# A nanobody at the surface of a DUF1330 protein

## CDR3 between helix and strands

We start with a nanobody that sits with its third binding loop, CDR3, tucked between a helix and the neighbouring strands of its target, a DUF1330 domain-containing protein from Actinomycetota. Every structure and binding effect here is computed, and none is measured.

Here is the target: MAALFIAQVQVDDADAYGAYSAAAGASIGTHSARPKAITDDPVVVEGSWHGPRTIVLEFDDVDAAKAWYYSDEYQEAKKLRESGVVVNAVIVPCF

And here is the starting binder: EVQLVESGGGLVQPGGSLRLSCAASGRTSSITIMAWYRQAPGKGRELVAGINIVGKTKYADSVKGRFTISRDNAKNTLYLQMNSLRPEDTAVYYCAALWNFFDIYGFDNEEAYHYWGQGTLVTVSS

Predicted complex (target, then binder):
């Protein structure tokens, strides 16, 4: 059963985000992620939306999404955004 | 593994047109940005035009209004239509692609591109 990685990203330091995003992209490697949505312009229909950058990645299941997220490669990339970037993210199991 | 093969270069007179093609093969479904870069003799490599997975484009100021980047997803082929060519457009043109699920707007970050073609020479002279 597939799973979605969903992130709301506020970029306050564009240089830090550039470095992070390059390393994070490289960390996907063999993890079979499929991009489903990437936008700075989500259509807000209720409430407020953090970000506004919205990223949705699909994985084969929750364990695959976790394997990528907690991989050494991604965790090293994540250090590049420890300041200047605010991220809220979840892994959502699909039916 | 993605392979990029450019074609369409050649000799053209000033004011002329060329259309470059870049055939992509392999695991292309994850590519989020494709771009054309060029390198003139004795100079560094520079972005010419890029296009991302949602169809947004970026052009170098020197080619705006003259060059058009496009993509045929069914054929996995990137194009560069070059019109009103000038001698200063003479360069080796490279197709490039990157896989970035976290930023699809970083067209001019040369170090982030994972895959590069071998290049195709464009010469603009009389």
């Amino acid at each position: 059963m597939a799973a979605l990685f969903i992130a709301q990203v506020q970029v306050d330091d564009a240089d830090a985000y550039g470095a992070y995003s390059a390393a994070a992209g490289a960390s996907i490697g063999t993890h079979s992620a499929r991009p489903k949505a990437i936008t700075d312009d989500p259509v807000v229909v209720e409430g407020s939306w953090h970000g506004p950058r919205t990223i949705v990645l699909e994985f084969d299941d929750v364990d695959a999404a976790k394997a990528w997220y907690y991989s050494d490669e991604y965790q090293e990339a994540k250090k590049l955004r420890e300041s200047g970037v605010v991220v809220n993210a979840v892994i959502v199991p699909c039916f | 593994e993605v392979q990029l093969v450019e074609s369409g270069g050649g000799l053209v007179q000033p004011g002329g047109s060329l259309r470059l093609s870049c055939a992509a093969s392999g695991r292309t479904s994850s590519i989020t940005i494709m771009a054309w870069y060029r390198q003139a003799p004795g100079k560094g490599r520079e972005l010419v035009a890029g296009i991302n997975i949602v169809g947004k484009t970026k052009y170098a100021d020197s080619v705006k209004g003259r060059f058009t980047i496009s993509r045929d997803n069914a054929k996995n082929t990137l194009y560069l239509q070059m019109n009103s060519l000038r001698p200063e457009d003479t360069a080796v043109y490279y197709c490039a692609a990157l896989w970035n699920f976290f930023d699809i707007y970083g067209f001019d970050n040369e170090e982030a591109y994972h895959y590069w073609g071998q290049g195709t020479l464009v010469t603009v002279s009389s």

Numbering runs sequentially along each chain, with no antibody scheme. The binder's Phe102 lies among target Ser21, Ala24, Gly25, Ile28, Ile55, Leu57 and Trp68, a mostly nonpolar pocket, and makes a backbone hydrogen bond to target Tyr17. Beside it, binder Trp99 and Phe101 cover the surface around target Ile28. Binder Asn100 hydrogen-bonds to target Ser21, and binder Asp103 forms a salt bridge with target Arg53.

Each round applies mutations to the running best binder and is compared with it.

## The pocket and its rim

Round 1 is F101W+F102R, which, according to the prediction, makes the binder worse at holding the target. Binder Phe101 rests against target Ile28, Ala33, Pro35 and Leu57 while its neighbour fills the pocket, but the variant has no reliable placement. Burying arginine's charge among nonpolar side chains is a plausible cost, though the bulkier tryptophan may also contribute.

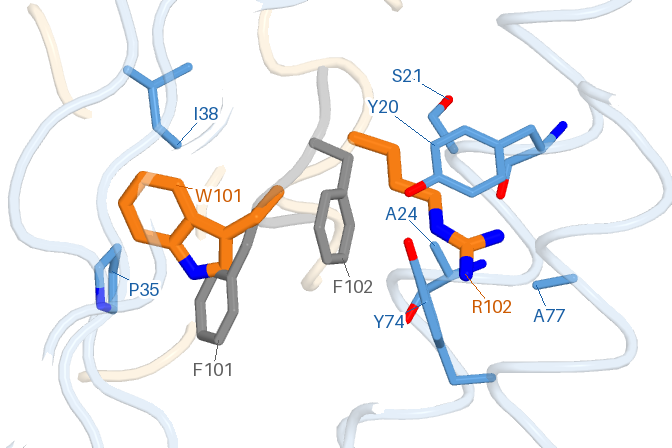
F102R+F101W laid onto the earlier pose near target Ser21, Ala24 and Pro35, with old side chains gray, new ones orange and target residues blue. In every panel, a dashed line is a polar contact in that particular model; the text follows the consensus of the predictions, so the two can differ.

With F101W+F102L+D103V+N109L in round 2, the binder is predicted to grip the target worse. Its position becomes uncertain, so we can only reason from chemistry. Leucine lacks the broad face of the ring in the pocket, and valine cannot replace the salt bridge to target Arg53. Binder Asn109, only grazing target Gly18, has little contact to lose.

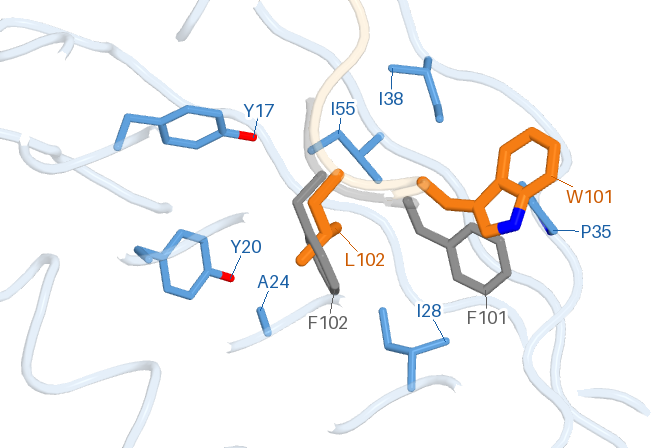
F102L+F101W, shown with target Tyr17, Ala24, Ile28 and Pro35.

Round 3 tries F102W+Y105R+N109S+H114R, and binding drops, per the model. Beforehand, binder Tyr105 leans on target Asp40 and binder His114 skims target Ala26. Arginine might seem a natural partner for that aspartate, but it arrives alongside a larger ring in the pocket, and no trustworthy arrangement emerges to tell us how either fits.

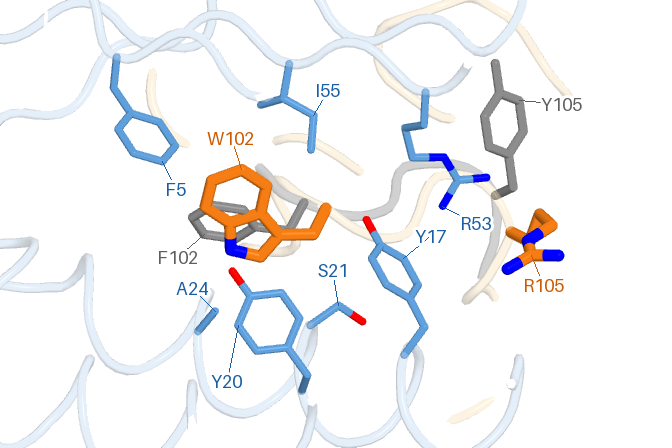
F102W+Y105R, with target Tyr17, Tyr20, Arg53 and Ile55.

In round 4, R27L+S30M+N100Y+F102L leaves us a weaker predicted binder. In the binder's CDR1, Arg27 starts without a steady contact and Ser30 only brushes target Ala33. The variant cannot be placed with confidence, but the CDR3 changes are likelier suspects, since they replace both the pocket's ring and the amide beside target Ser21.

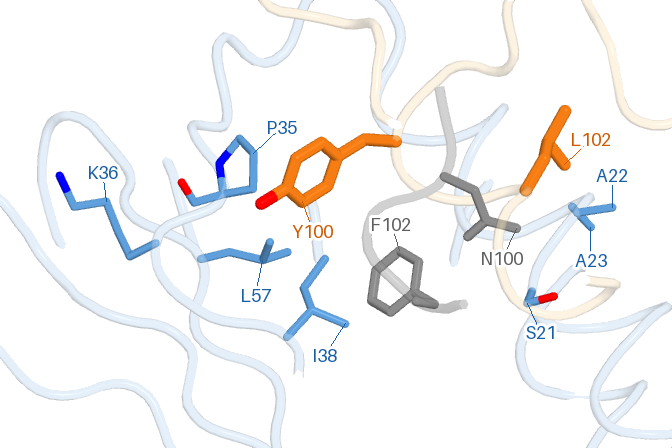
F102L+N100Y laid onto the earlier pose, with target Ser21, Pro35 and Leu57.

Round 5 brings W99F+D103N, which the prediction finds no better or worse at holding the target. Binder Trp99 touches target Ile28 and Gly29, whereas phenylalanine there finds no lasting partner. Binder Asn103 gives up the salt bridge and lies against target Tyr17 and Ser21. Neither the tryptophan nor that charge pair seems essential, but a tie leaves the starting design as the running best.

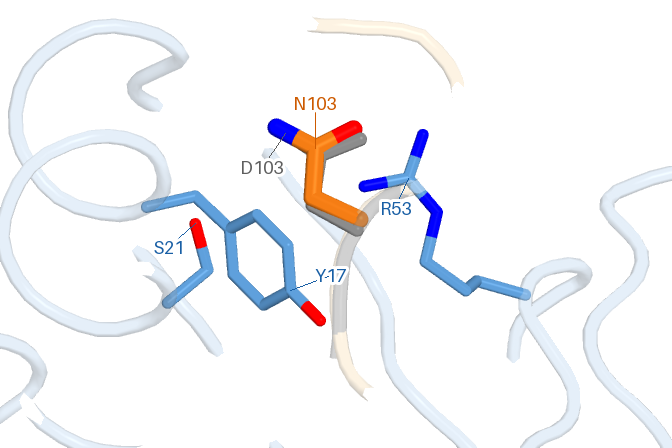
D103N beside target Tyr17, Ser21 and Arg53.

With F102V+D103N in round 6, the modelled grip is worse, and the binder has no convincing seat. Since D103N was tolerated in the previous pairing, suspicion falls on valine. Its short, branched side chain probably cannot reach across from the target's helix to its Leu57 and Trp68.

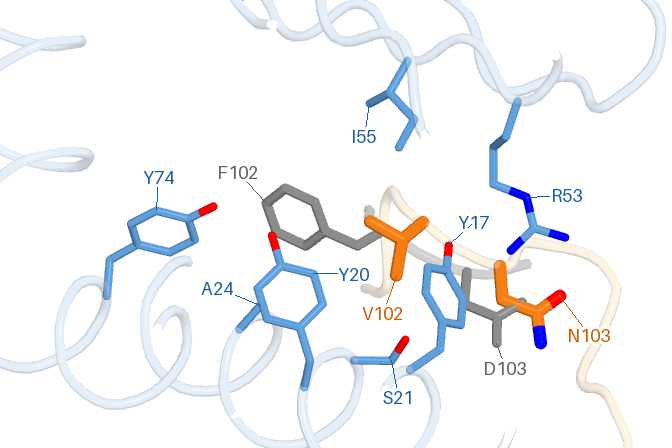
F102V+D103N, with target Tyr17, Ala24, Arg53 and Ile55.

Round 7 tries F101I+F102I, and computed binding falls. Both binder rings originally meet target Ile28 and Leu57, while the contacts of the isoleucines remain unresolved. Both positions stay hydrophobic, which suggests that this surface is sensitive to shape as well as greasiness.

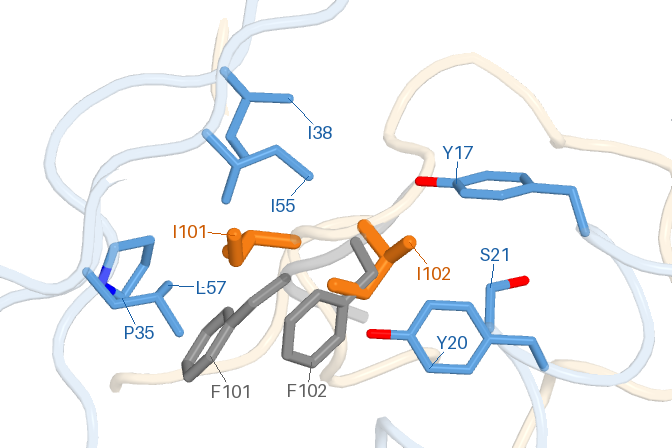
F102I+F101I, with target Pro35, Ile55 and Leu57.

In round 8, N100Q+Y105H yields what is expected to be a weaker binder. Glutamine keeps the amide but carries it a carbon farther out, perhaps spoiling the hydrogen bonding to target Ser21. Histidine offers target Asp40 a smaller ring. Without a dependable structure, we cannot choose between these explanations.

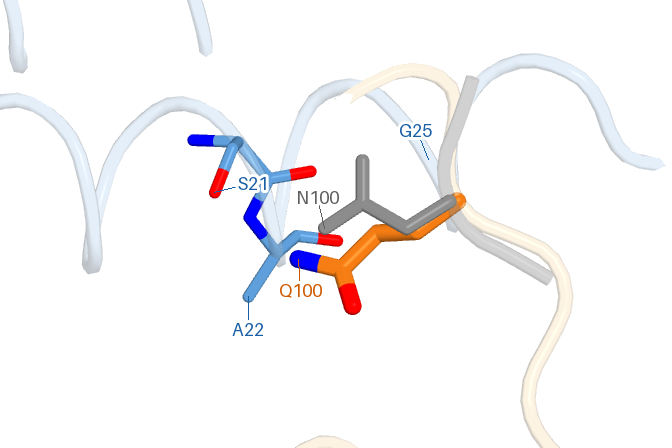
N100Q laid onto the earlier pose, beside target Ser21, Ala22 and Gly25.

Round 9 is F102V+D103R, and the prediction has the binder holding the target less well. No clear binding position emerges. Valine again shrinks the side chain in the pocket, and arginine puts a positive charge where aspartate paired with target Arg53, so poor filling and repulsion are both plausible.

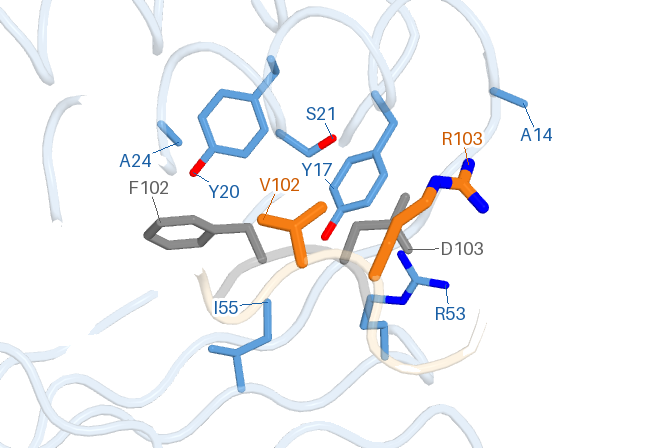
F102V+D103R, with target Tyr17, Ser21, Arg53 and Ile55.

## The strand side of the interface

With S30T+F101M+I104T+Y105R in round 10, the predicted grip is worse. Flexible methionine replaces the ring against target Pro35, and polar threonine replaces the isoleucine against target Ile38, which may thin the nonpolar contact along the strands. The placement is uncertain even with binder Phe102 intact, so that residue alone appears insufficient.

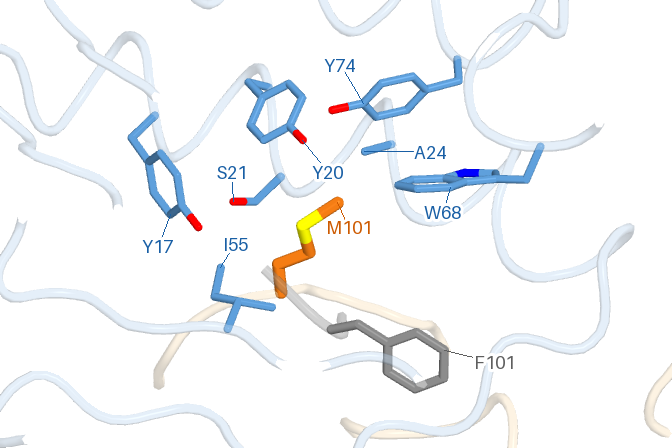
F101M, shown with target Tyr17, Tyr20, Ile55 and Trp68.

Round 11 tries F101P+H114N, and binding rises, per the model. Binder Pro101 keeps contact with target Pro35 and Leu57 while letting go of Ile28 and Ala33. Binder Asn114 has no steady partner, and binder Asn100 now hydrogen-bonds only to the backbone of target Ser21. These losses do not explain the gain. Proline restricts the backbone and may help preset the loop's shape, but we cannot credit it alone. Both mutations enter the running best.

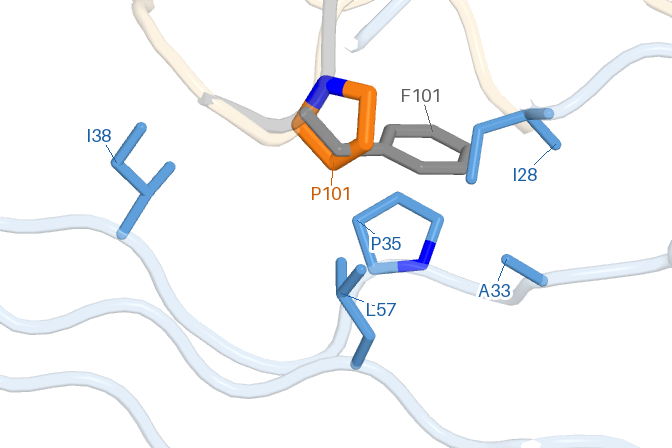
F101P, with target Ile28, Ala33, Pro35 and Leu57.

## Polar positions around the pocket

In round 12, N100D+A112V leaves a far weaker binder in the prediction, one with no reliable position on the target. Aspartate lacks asparagine's side-chain hydrogen-bond donor, and its charge would be a poor match for the backbone carbonyl of target Ser21. Valine also adds bulk where binder Ala112 just reaches target Ala22, so either change could be responsible.

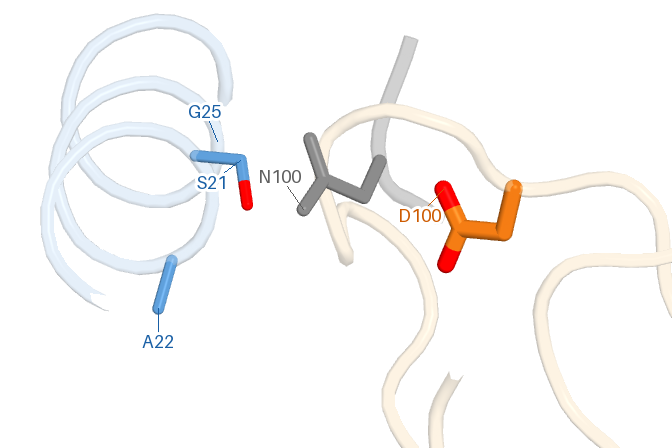
N100D, with target Ser21, Ala22 and Gly25.

Round 13 brings Y105D+A112E, which, according to the prediction, makes the binder better at holding the target. In the running best, binder Tyr105 touches target Asp40 and hydrogen-bonds to its backbone. Aspartate instead forms a salt bridge with target Arg53, despite the like charge of Asp40 nearby, while binder Asp103 lets go of target Arg53 and Tyr17. Binder Glu112 settles against target Ala22, and binder Ser30 against target Pro35. The relocated charge pair and added contact may together outweigh the repulsion. Both mutations carry forward.

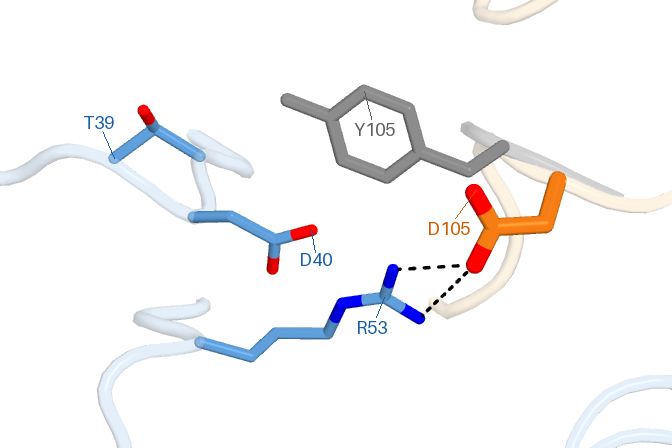
Y105D beside target Thr39, Asp40 and Arg53.

## The tip of CDR3

With S30I+N100L+P101E+F102L in round 14, the modelled grip is far worse. The new contacts cannot be trusted, but the old ones suggest several costs. Leucine cannot supply the amide that bonds to target Ser21, glutamate brings charge toward nonpolar target Pro35 and Leu57, and the pocket loses its ring. Isoleucine also replaces the small serine against target Pro35.

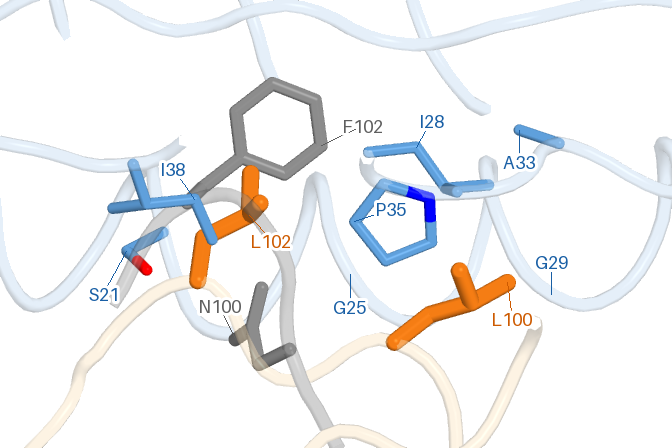
F102L+N100L, with target Ser21, Gly25, Ile28 and Pro35.

Round 15 tries P101M+F102M+D105E+E112M, and computed binding drops steeply. Flexible methionines replace the proline and the aromatic ring that meet target Leu57, possibly loosening the loop's tip. The acid facing target Arg53 also lengthens, and the one beside target Ala22 disappears. With no credible placement, these effects remain tangled.

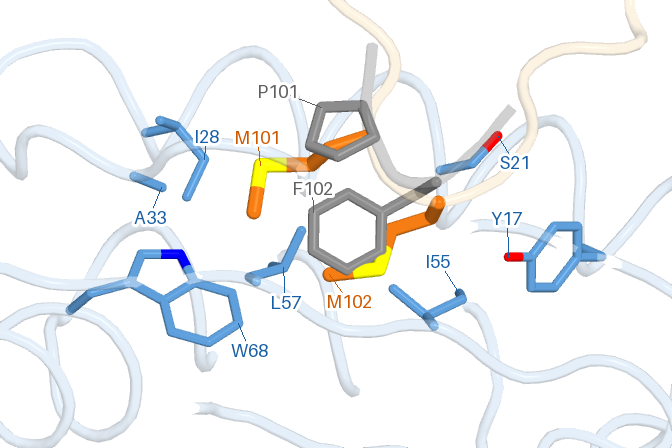
F102M+P101M, with target Ile28, Leu57 and Trp68.

In round 16, F102W+D103Q leaves a weaker predicted binder. Binder Trp102 keeps the phenylalanine's contacts, reaches target Ile55 and adds a hydrogen bond to target Tyr20. Binder Gln103 hydrogen-bonds to target Ser21, which the aspartate only grazed. So the contacts look richer and do not explain the result. Crowding, or the cost of stripping water from polar groups, might outweigh the new bonds.

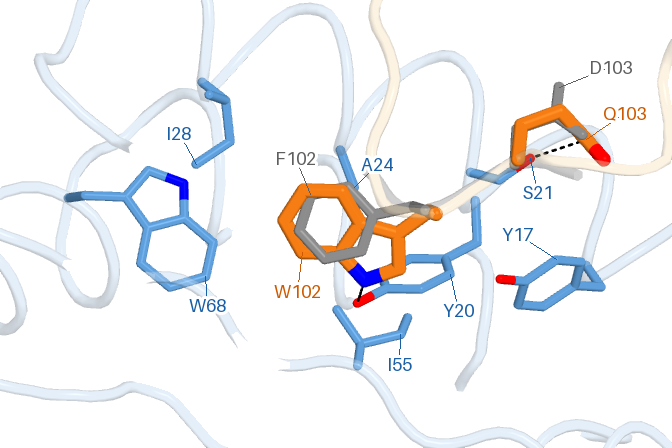
F102W+D103Q among target Tyr17, Tyr20, Ser21 and Ile55.

## The flanks of CDR3 and the neighbouring loops

Round 17 is T32R+D105L, predicted to make the binder far worse at holding the target. Leucine cannot keep the salt bridge to target Arg53 and puts a greasy group in charged surroundings. In CDR1, a long, charged arginine replaces a threonine that just brushes target Ile38. Either could be disruptive, and the variant's position is too uncertain to say which.

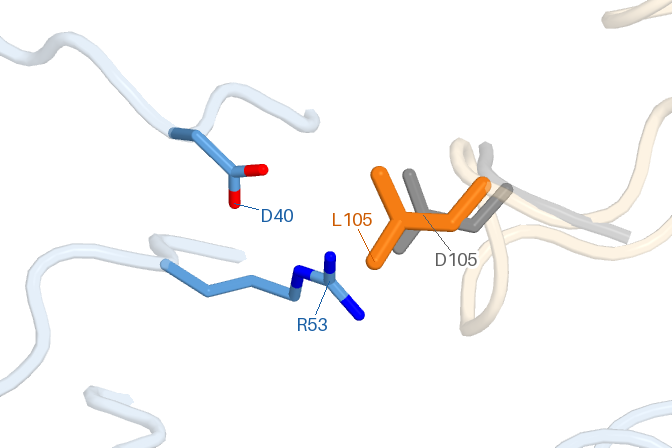
D105L, with target Asp40 and Arg53.

With V54K+L98K+W99L+D103N in round 18, the binder is predicted to grip the target far better. In CDR2, binder Lys54 hydrogen-bonds to the backbone of target Ile38, a residue that valine hardly reached. Binder Leu99 only skims target Ile28 and Gly29, where tryptophan pressed against target Ile28 and Pro35. Binder position 98 has no steady contact before or after, and position 103 stays marginal.

Meanwhile, CDR1 engages without being mutated. Binder Arg27 and Ser30 hydrogen-bond to the backbones of target Gly29 and Ala33, respectively, and binder Ser29 meets target Arg34. In exchange, binder Ser30 and Pro101 leave target Pro35, and binder Asp105 loses its salt bridge. Perhaps removing the bulky tryptophan lets the neighbouring loops settle closer, but the gain belongs to the mutations as a group. All four join the running best.

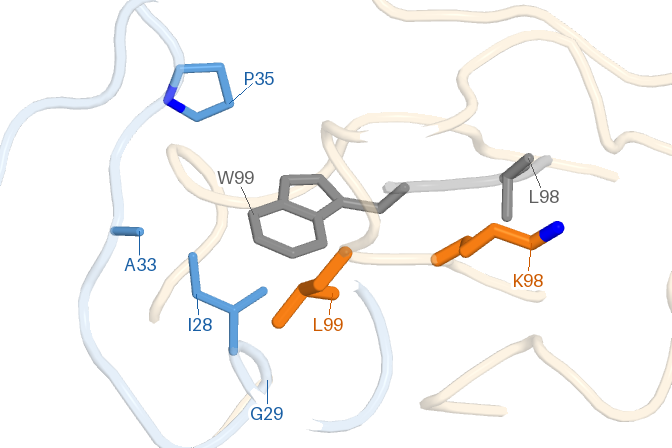
W99L+L98K, with target Ile28, Gly29, Ala33 and Pro35.

Round 19 tries L99Q+P101F, and binding falls sharply, per the model. Binder Phe101 adds target Ala33 and Pro35 to the proline's contacts with Ile28 and Leu57, while binder Gln99 merely grazes target Gly25. Elsewhere, binder Ser29 comes away from target Arg34, and binder Asn100 from target Gly25. The ring may gain local contact at the expense of the wider fit, or glutamine may be too polar for this spot. Neither mutation is kept.

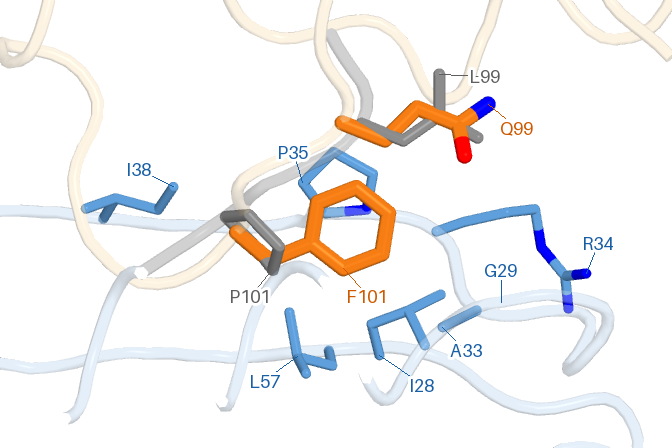
P101F+L99Q, with target Ile28, Arg34, Pro35 and Leu57.

## The whole interface

The best design overall comes from round 18 and carries V54K+L98K+W99L+F101P+D103N+Y105D+A112E+H114N. It is predicted to bind far better than the start, with a confidently modelled interface.

Here is its sequence: EVQLVESGGGLVQPGGSLRLSCAASGRTSSITIMAWYRQAPGKGRELVAGINIKGKTKYADSVKGRFTISRDNAKNTLYLQMNSLRPEDTAVYYCAAKLNPFNIDGFDNEEEYNYWGQGTLVTVSS

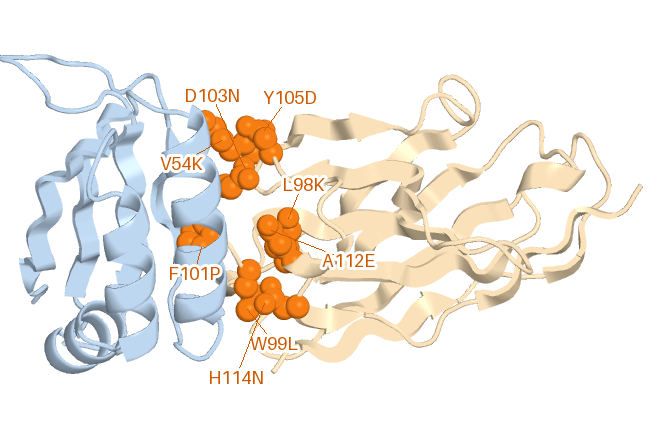
The final complex, with the target pale blue, the binder pale orange and side chains that differ from the start as orange spheres.

So what does this target want? The predictions favor phenylalanine at binder position 102, filling the pocket between the target's helix and its Leu57 and Trp68. Every variant replacing it fares worse, whether the substitute is aliphatic, charged or larger, although each also carries other mutations. Beside it, they favor binder Asn100, a short amide bonding to the backbone of target Ser21, and a compact binder Pro101 against target Ile28 and Leu57.

Around that core, the favored design spreads its contacts across all three loops. Binder Ile53 and Ile104 give nonpolar cover to target Pro35 and Ile38, and binder Glu112 rests on target Ala22. Binder Arg27, Ser30 and Lys54 offer hydrogen bonds to the target's backbone, with leucine preferred at binder position 99 in this combination. Aspartate is the favored residue tried at binder position 105, though its salt bridge does not survive into the best design.

The predictions argue against putting charge into the nonpolar core, making the loop's tip more flexible, or adding bulk simply to collect contacts. They favor a closely fitting ring in the pocket, compact neighbours, and hydrogen bonds to the backbone around its edge.